Side-chain changes in a nanobody modelled against a rhodanese domain-containing protein

The starting design is a nanobody of 120 residues, modelled with all three of its binding loops, CDR1, CDR2 and CDR3, against a patch of helices and loops on a rhodanese domain-containing protein. Every structure and outcome here comes from computation, and none from a laboratory measurement. Residues are numbered sequentially along each chain, not by an antibody scheme.

Target sequence: MLPLITRDELRDGLETGTLVAVDTMPTAYYEKEHLPGAVNIPGFPYEQAAGSTDRHAPVVLPDRSADIVVYCANAPCRNSEFVGARLIELGYPNVRKYREGIEDWVAAGLPTVAAP

Starting design: EVQLVESGGGLVQPGGSLRLSCAASGFTFSEYFMSWVRQAPGKGLEWIGRIDFLDSTLYNPSLKSLVTISRDNSKNTLYLQMNSLRAEDTATYYCATGGYGGKIDRIGYWGQGTTVTVSS

This is the structural model for those sequences.
């Protein structure tokens, strides 16, 4: 079970550059909108999340000591649980979950960005 | 090519019920959030609700008692059940992808719409 982070702490960490956000939505969703600076490790379907993490993490998370926050769409979405658990197995010790996800971020009026 | 094709619109009397369908193709339907949106003549777009890929629903609070969104992933079909229809429910109804937090500007692909007219 991953430690949680609040929306406000995540916002502050992204603004100061002290946190790395990992968007675990399917890539089509990530490309249309994601939290500023987030990288993408798709975590759905759940049975493919570990393989996806193995392929993406070396490319998008080169610093294993980074303070990482995983998120997906909303509280019922478990993509971030599976990706985050695999990141820990791969040697990323500092992983937290933004449980409420991008729906909460958008509802709060916070900005998102699109992939180029 | 993504395609969303709504059907089931038409004329219905006040107090009546109607079920709209949206046939989806060109993407992995089961992985997508899907929304219904409507536009009354001369009015802006009104988000009705969305269903996520876990069948969890979120509705516009003003319409929550009147509508039910469901999906059938085996048929790539999204549904909107509407009950107790009133004249103000006359609109073009659109099927769409996305709709995070009930925000219209978060919608991706749109269908062509189906028209519902509530009139005696």

In CDR1, binder E31 rests on target F44, and binder Y32 and F33 both meet target Y29. In CDR2, binder R50 forms a salt bridge with target E103, binder D52 hydrogen bonds to target N74, and binder F53 and L54 touch target C77. CDR3 sets Y100, G101 and R106 against the region around target E33 and E103. Each variant is made from, and compared with, the best design so far, called the parent.

The first variant changes R to H at position 106, in CDR3. The arginine lies against target E33 and V106 and forms a salt bridge with E33. The predicted effect is a looser hold on the target. No reliable bound structure emerges, so the reason is an inference: histidine is shorter and mostly uncharged at neutral pH, which makes it a poor partner for the glutamate.

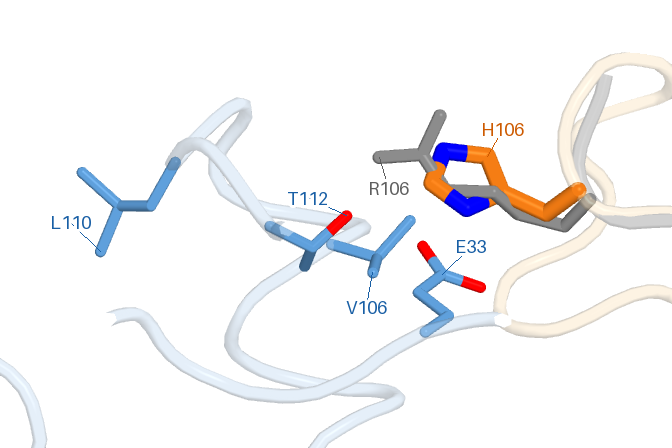
R to H at binder position 106, with the old side chain gray, the new one orange, and target residues, including E33 and V106, blue. The close-ups each come from a single predicted structure, whose polar contacts are dashed; a bond that most other predictions lack is treated as absent in the text.

Binder F33 touches target Y29, A73 and E103 and makes a backbone hydrogen bond to Y29. When introduced into the parent, F to V at position 33 is predicted to impair binding. The new contacts are uncertain. Valine is also hydrophobic, but it probably cannot span the surface that a phenyl ring covers.

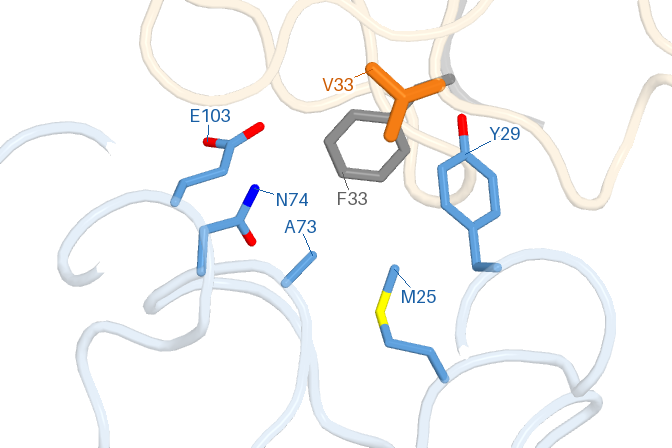
F to V at binder position 33, near target Y29, A73 and E103.

The next change is T to I at position 97, at the base of CDR3, where the threonine has no lasting contact with the target. This variant's computed affinity sinks below the parent's. Its placement is unresolved, and contacts do not explain the loss. The threonine may help to support the loop's shape.

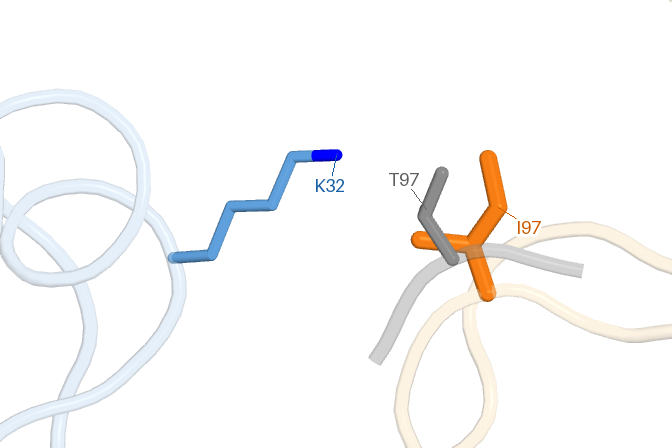
T to I at binder position 97, with target K32.

In CDR2, D to S at position 52 replaces the aspartate that hydrogen bonds to target N74. The modelled hold becomes far looser, and the variant has no dependable position on the target. Serine can form hydrogen bonds too, but its shorter reach and lack of charge may suit neither this contact nor the surrounding loop.

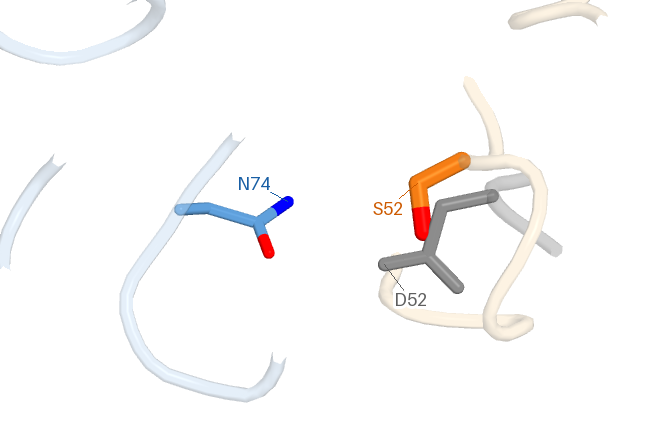
D to S at binder position 52, beside target N74.

Binder Y100, in CDR3, sits among target M25, Y29, E33, I102 and E103. Introducing Y to H at position 100 weakens predicted binding. The resulting complex is too uncertain to read, but a smaller, more polar ring would plausibly fit less well against the target's methionine, tyrosine and isoleucine.

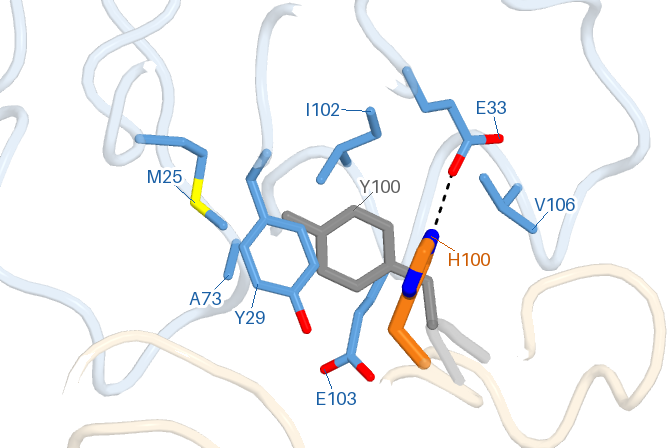
Y to H at binder position 100, among target M25, Y29, E33, I102 and E103.

Another variant carries R to L at position 106, exchanging the arginine that meets target E33 and V106. Its expected affinity falls below that of the parent, and no clear binding arrangement is found. Leucine could in principle pack against the valine, but it cannot pair with the glutamate, which suggests that hydrophobic contact alone is insufficient here.

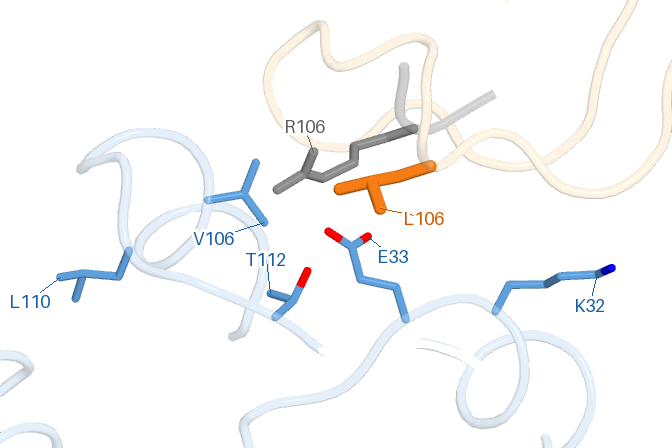
R to L at binder position 106, near target K32, E33 and V106.

Changing F to Y at position 33 adds a hydroxyl to the ring that lies on target Y29, A73 and E103. The hold is predicted to loosen. Where the tyrosine would sit remains unclear. The site may lack room for the hydroxyl, or may bury it without offering a hydrogen-bond partner.

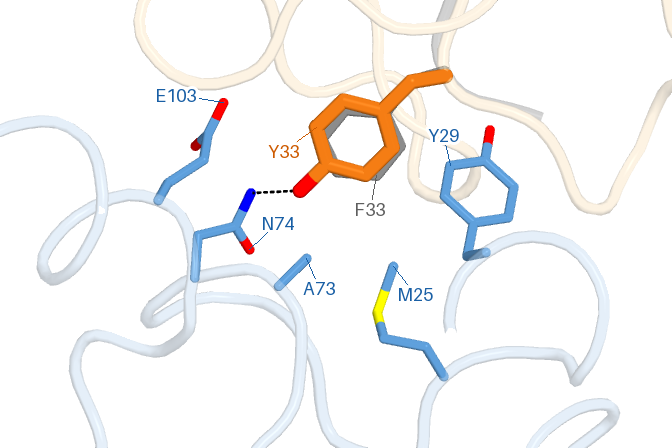
F to Y at binder position 33, near target Y29, A73 and E103.

Binder K103, in CDR3, only grazes target V106 and A107. In this parent, K to T at position 103 improves predicted binding. The threonine makes no persistent contact with the target, so no new interaction accounts for the gain. Removing a long, charged side chain from beside two nonpolar residues may help. The change is carried forward.

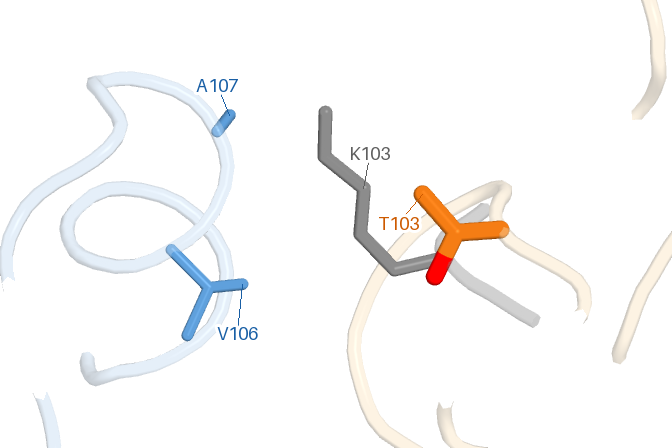
K to T at binder position 103, with target V106 and A107.

On the new parent, Y to D at position 32 replaces a CDR1 ring that leans on target Y29. The variant's computed affinity drops far below the parent's. The aspartate forms a salt bridge with target K32, while binder F33 gains contact with target E103 and binder Y100 gains a hydrogen bond to target E33. However, both of those rings lose target M25, and binder L54 loses target Y46. The added polar interactions apparently cannot repay the lost hydrophobic packing.

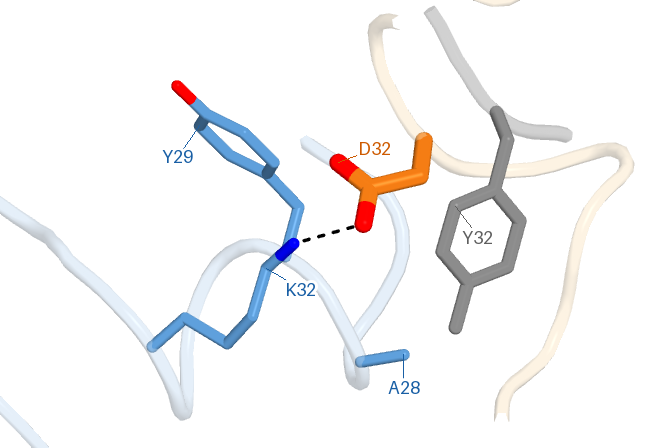
Y to D at binder position 32, near target A28, Y29 and K32.

The following variant changes F to R at position 33. In the current parent, the phenylalanine contacts target M25, Y29 and A73 and keeps its backbone hydrogen bond to Y29. The predicted grip is much weaker, with no trustworthy structure for the complex. Placing a charge among these largely nonpolar side chains probably carries a heavy cost, because arginine must shed water to enter.

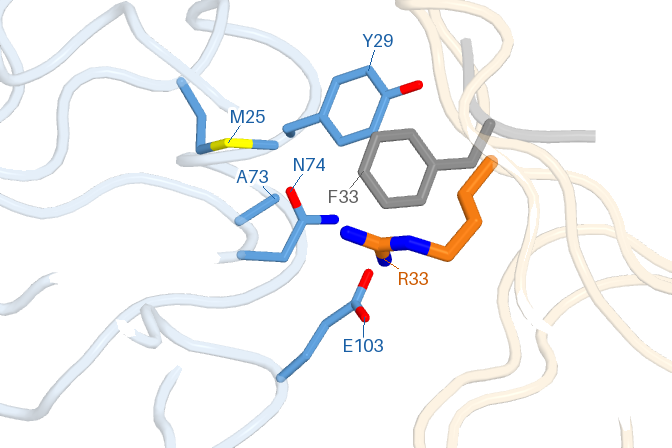
F to R at binder position 33, near target M25, Y29 and A73.

Binder L58, in CDR2, has no regular contact with the target. Introducing L to I at position 58 strengthens binding in the prediction. The isoleucine also stays off the target. Elsewhere, binder Y100 gains contact with target A73, binder D52 loses its hydrogen bond to target N74, and binder F53 loses target C77. These shifts do not clearly explain the gain, though branching nearer the backbone may adjust how the loops sit. They also suggest that the aspartate at 52 matters for more than that hydrogen bond. The parent now carries T103 and I58.

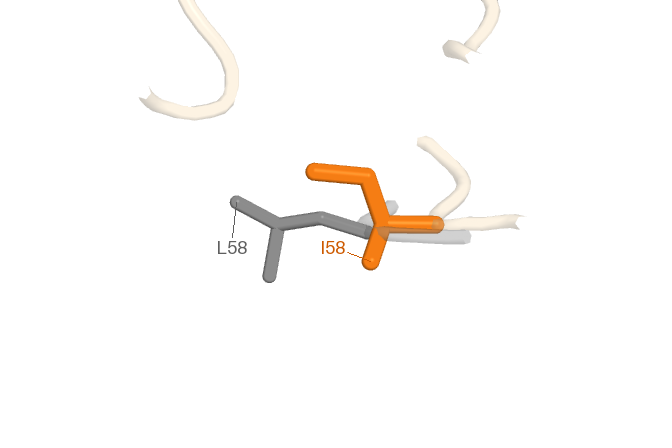
L to I at binder position 58, with no target residue close enough to be drawn.

With Y to V at position 32, a small hydrophobic side chain takes the place of the tyrosine on target Y29. This variant's predicted affinity lies far beneath the parent's, and its contacts cannot be assigned. Since aspartate and valine both fare badly, the position seems to need a broad aromatic surface against the target's tyrosine.

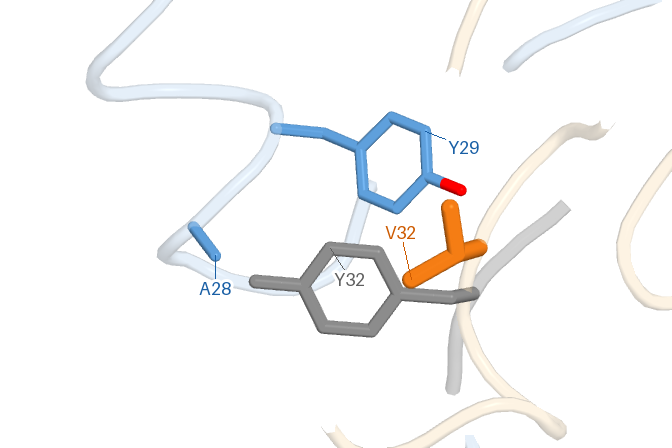
Y to V at binder position 32, beside target A28 and Y29.

Next comes R to N at position 106. Here the arginine makes a backbone hydrogen bond to target K32, along with its salt bridge to target E33 and its packing against target V106. The computed hold is far looser, and the bound arrangement is uncertain. Histidine, leucine and asparagine all lack arginine's combination of length and stable positive charge, the likely reason that none can stand in for it.

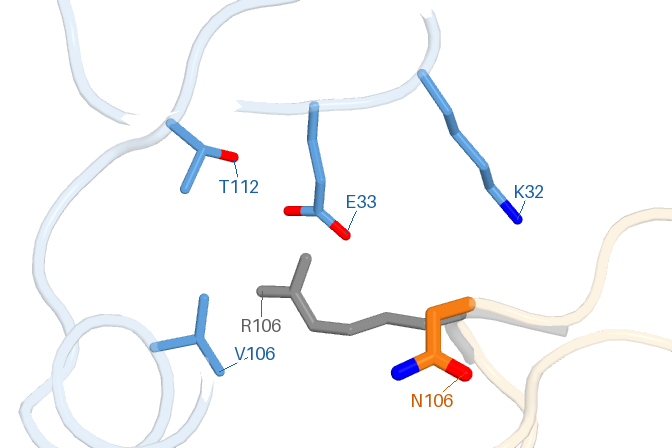
R to N at binder position 106, laid onto the parent's pose, near target K32, E33 and V106.

Binder Y100 now touches target M25, Y29, E33, A73, I102 and E103. When made in this parent, Y to V at position 100 severely impairs modelled binding. The variant cannot be placed with confidence. A side chain as short as valine would probably leave much of the ring's site empty.

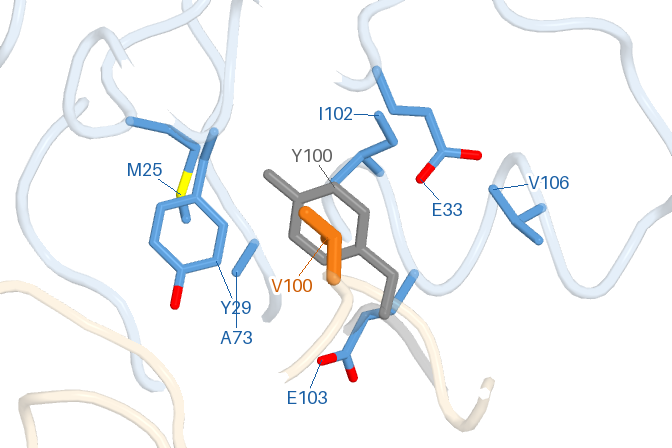
Y to V at binder position 100, among target M25, Y29, E33, A73, I102 and E103.

In CDR2, F to L at position 53 alters a residue that covers target M25, P26 and F44. The variant's expected affinity sinks far below the parent's. Leucine keeps the contacts with target P26 and F44 but no longer reaches M25. The larger, flatter ring appears necessary to bridge this hydrophobic patch, and once again a large predicted loss accompanies lost contact with the methionine.

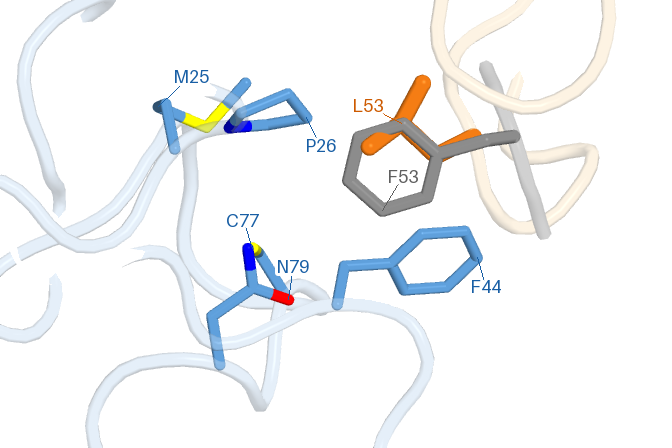
F to L at binder position 53, near target M25, P26 and F44.

The neighbouring change, L to D at position 54, replaces a leucine resting against target F44 and Y46. The predicted hold is tighter. The aspartate still touches target Y46 but gives up F44, so packing does not explain the gain. Target R78 is nearby and might favor a negative charge, although no salt bridge is seen. D54 joins I58 and T103 in the parent.

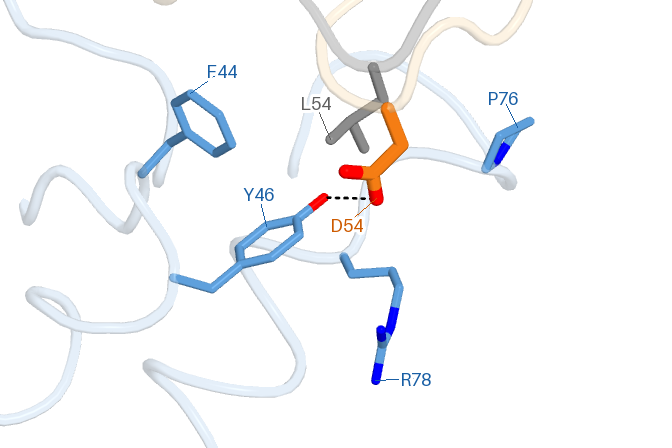
L to D at binder position 54, near target F44, Y46, P76 and R78.

Binder G101 makes a backbone hydrogen bond to target E103. Introducing G to Q at position 101 greatly weakens predicted binding. The glutamine keeps that bond and adds contact with target V106, so the contacts offer no explanation. Glycine can adopt backbone angles that strain other residues, and CDR3 may depend on that freedom next to Y100.

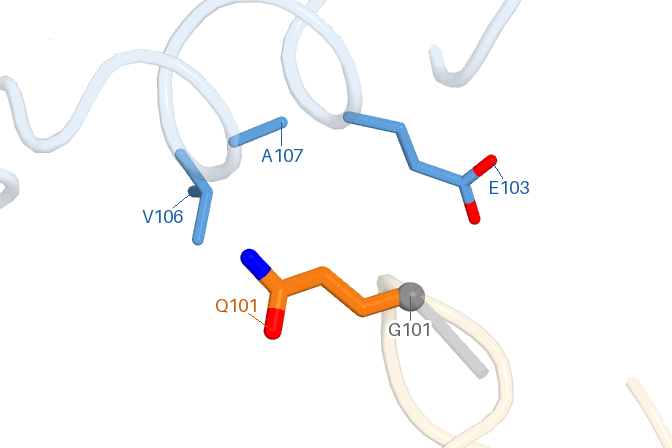
G to Q at binder position 101, near target E103, V106 and A107.

Further along CDR3, G to A at position 108 adds a methyl group where the binder just brushes target K32. This variant's computed affinity is far lower than the parent's. The alanine settles against K32, but binder F33 loses its packing with target Y29, and binder G98 and G101 lose their backbone hydrogen bonds to target Y29 and E103, respectively. The methyl probably displaces the loop, gaining a peripheral contact at the expense of central ones.

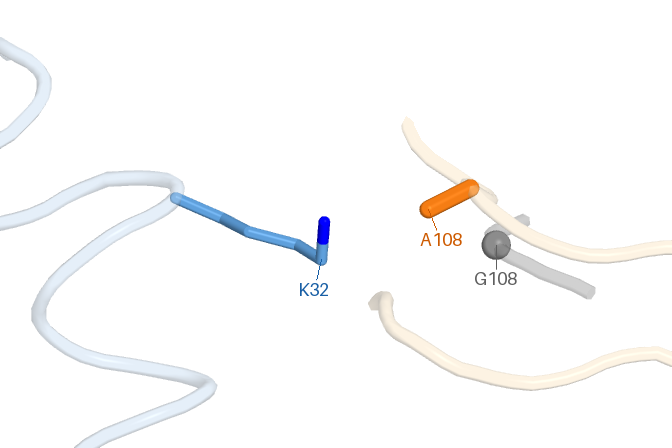
G to A at binder position 108, beside target K32.

A further variant changes Y to K at position 100, where the ring is surrounded by target M25, Y29, E33, A73, I102 and E103. The modelled hold loosens greatly, and no convincing complex results. Although glutamates border the site, a thin, flexible lysine probably cannot replace the ring's packing. Together with histidine and valine, it points to a need for a large aromatic side chain.

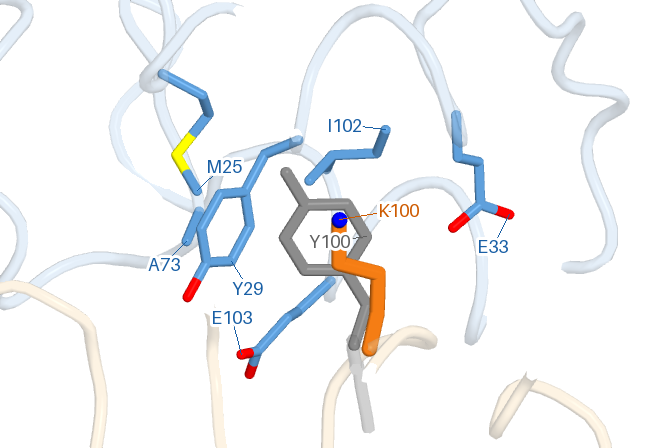
Y to K at binder position 100, among target M25, Y29, E33, A73, I102 and E103.

The best design overall combines K to T at position 103, L to I at position 58 and L to D at position 54. It is predicted to bind far better than the starting design, and its interface is modelled with confidence.

Final design: EVQLVESGGGLVQPGGSLRLSCAASGFTFSEYFMSWVRQAPGKGLEWIGRIDFDDSTIYNPSLKSLVTISRDNSKNTLYLQMNSLRAEDTATYYCATGGYGGTIDRIGYWGQGTTVTVSS

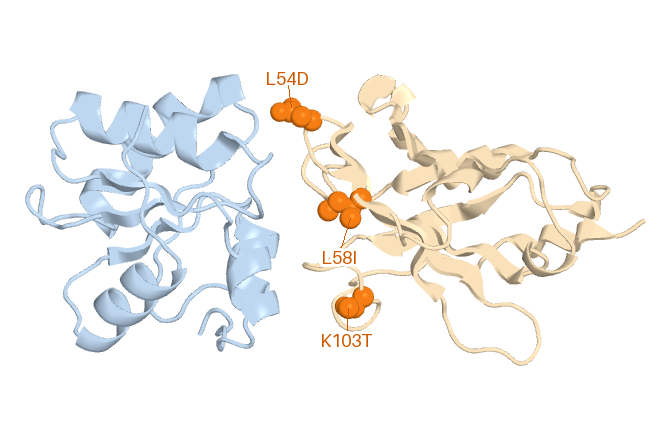
The whole final complex, with the target pale blue, the binder pale orange and the side chains that differ from the start as orange spheres.

For this target, the predictions favor a cluster of aromatic side chains around target M25 and Y29. Binder Y32 lies on target Y29, binder F33 on target M25, Y29 and A73, and binder F53 on target M25, P26, F44 and C77, while binder Y100 extends from target M25 and Y29 to I102 and E103. Every replacement tried at these positions lowers predicted binding, even the addition of a hydroxyl at 33.

Around that cluster, the favored design meets the target's glutamates with arginines: binder R106 pairs with target E33, and binder R50, which no variant tests, with target E103. The predictions also prefer aspartate at binder position 52, threonine at 97 and glycine at 101 and 108, with CDR3 making backbone hydrogen bonds to target Y29 and E103.

The predicted gains lie at the edge of the interface or away from it, with aspartate at binder position 54, isoleucine at 58 and threonine at 103. The changes to avoid are those that shrink or charge the central rings, remove the arginine at 106, or add side chains to the glycines at 101 and 108, even when doing so creates a new contact.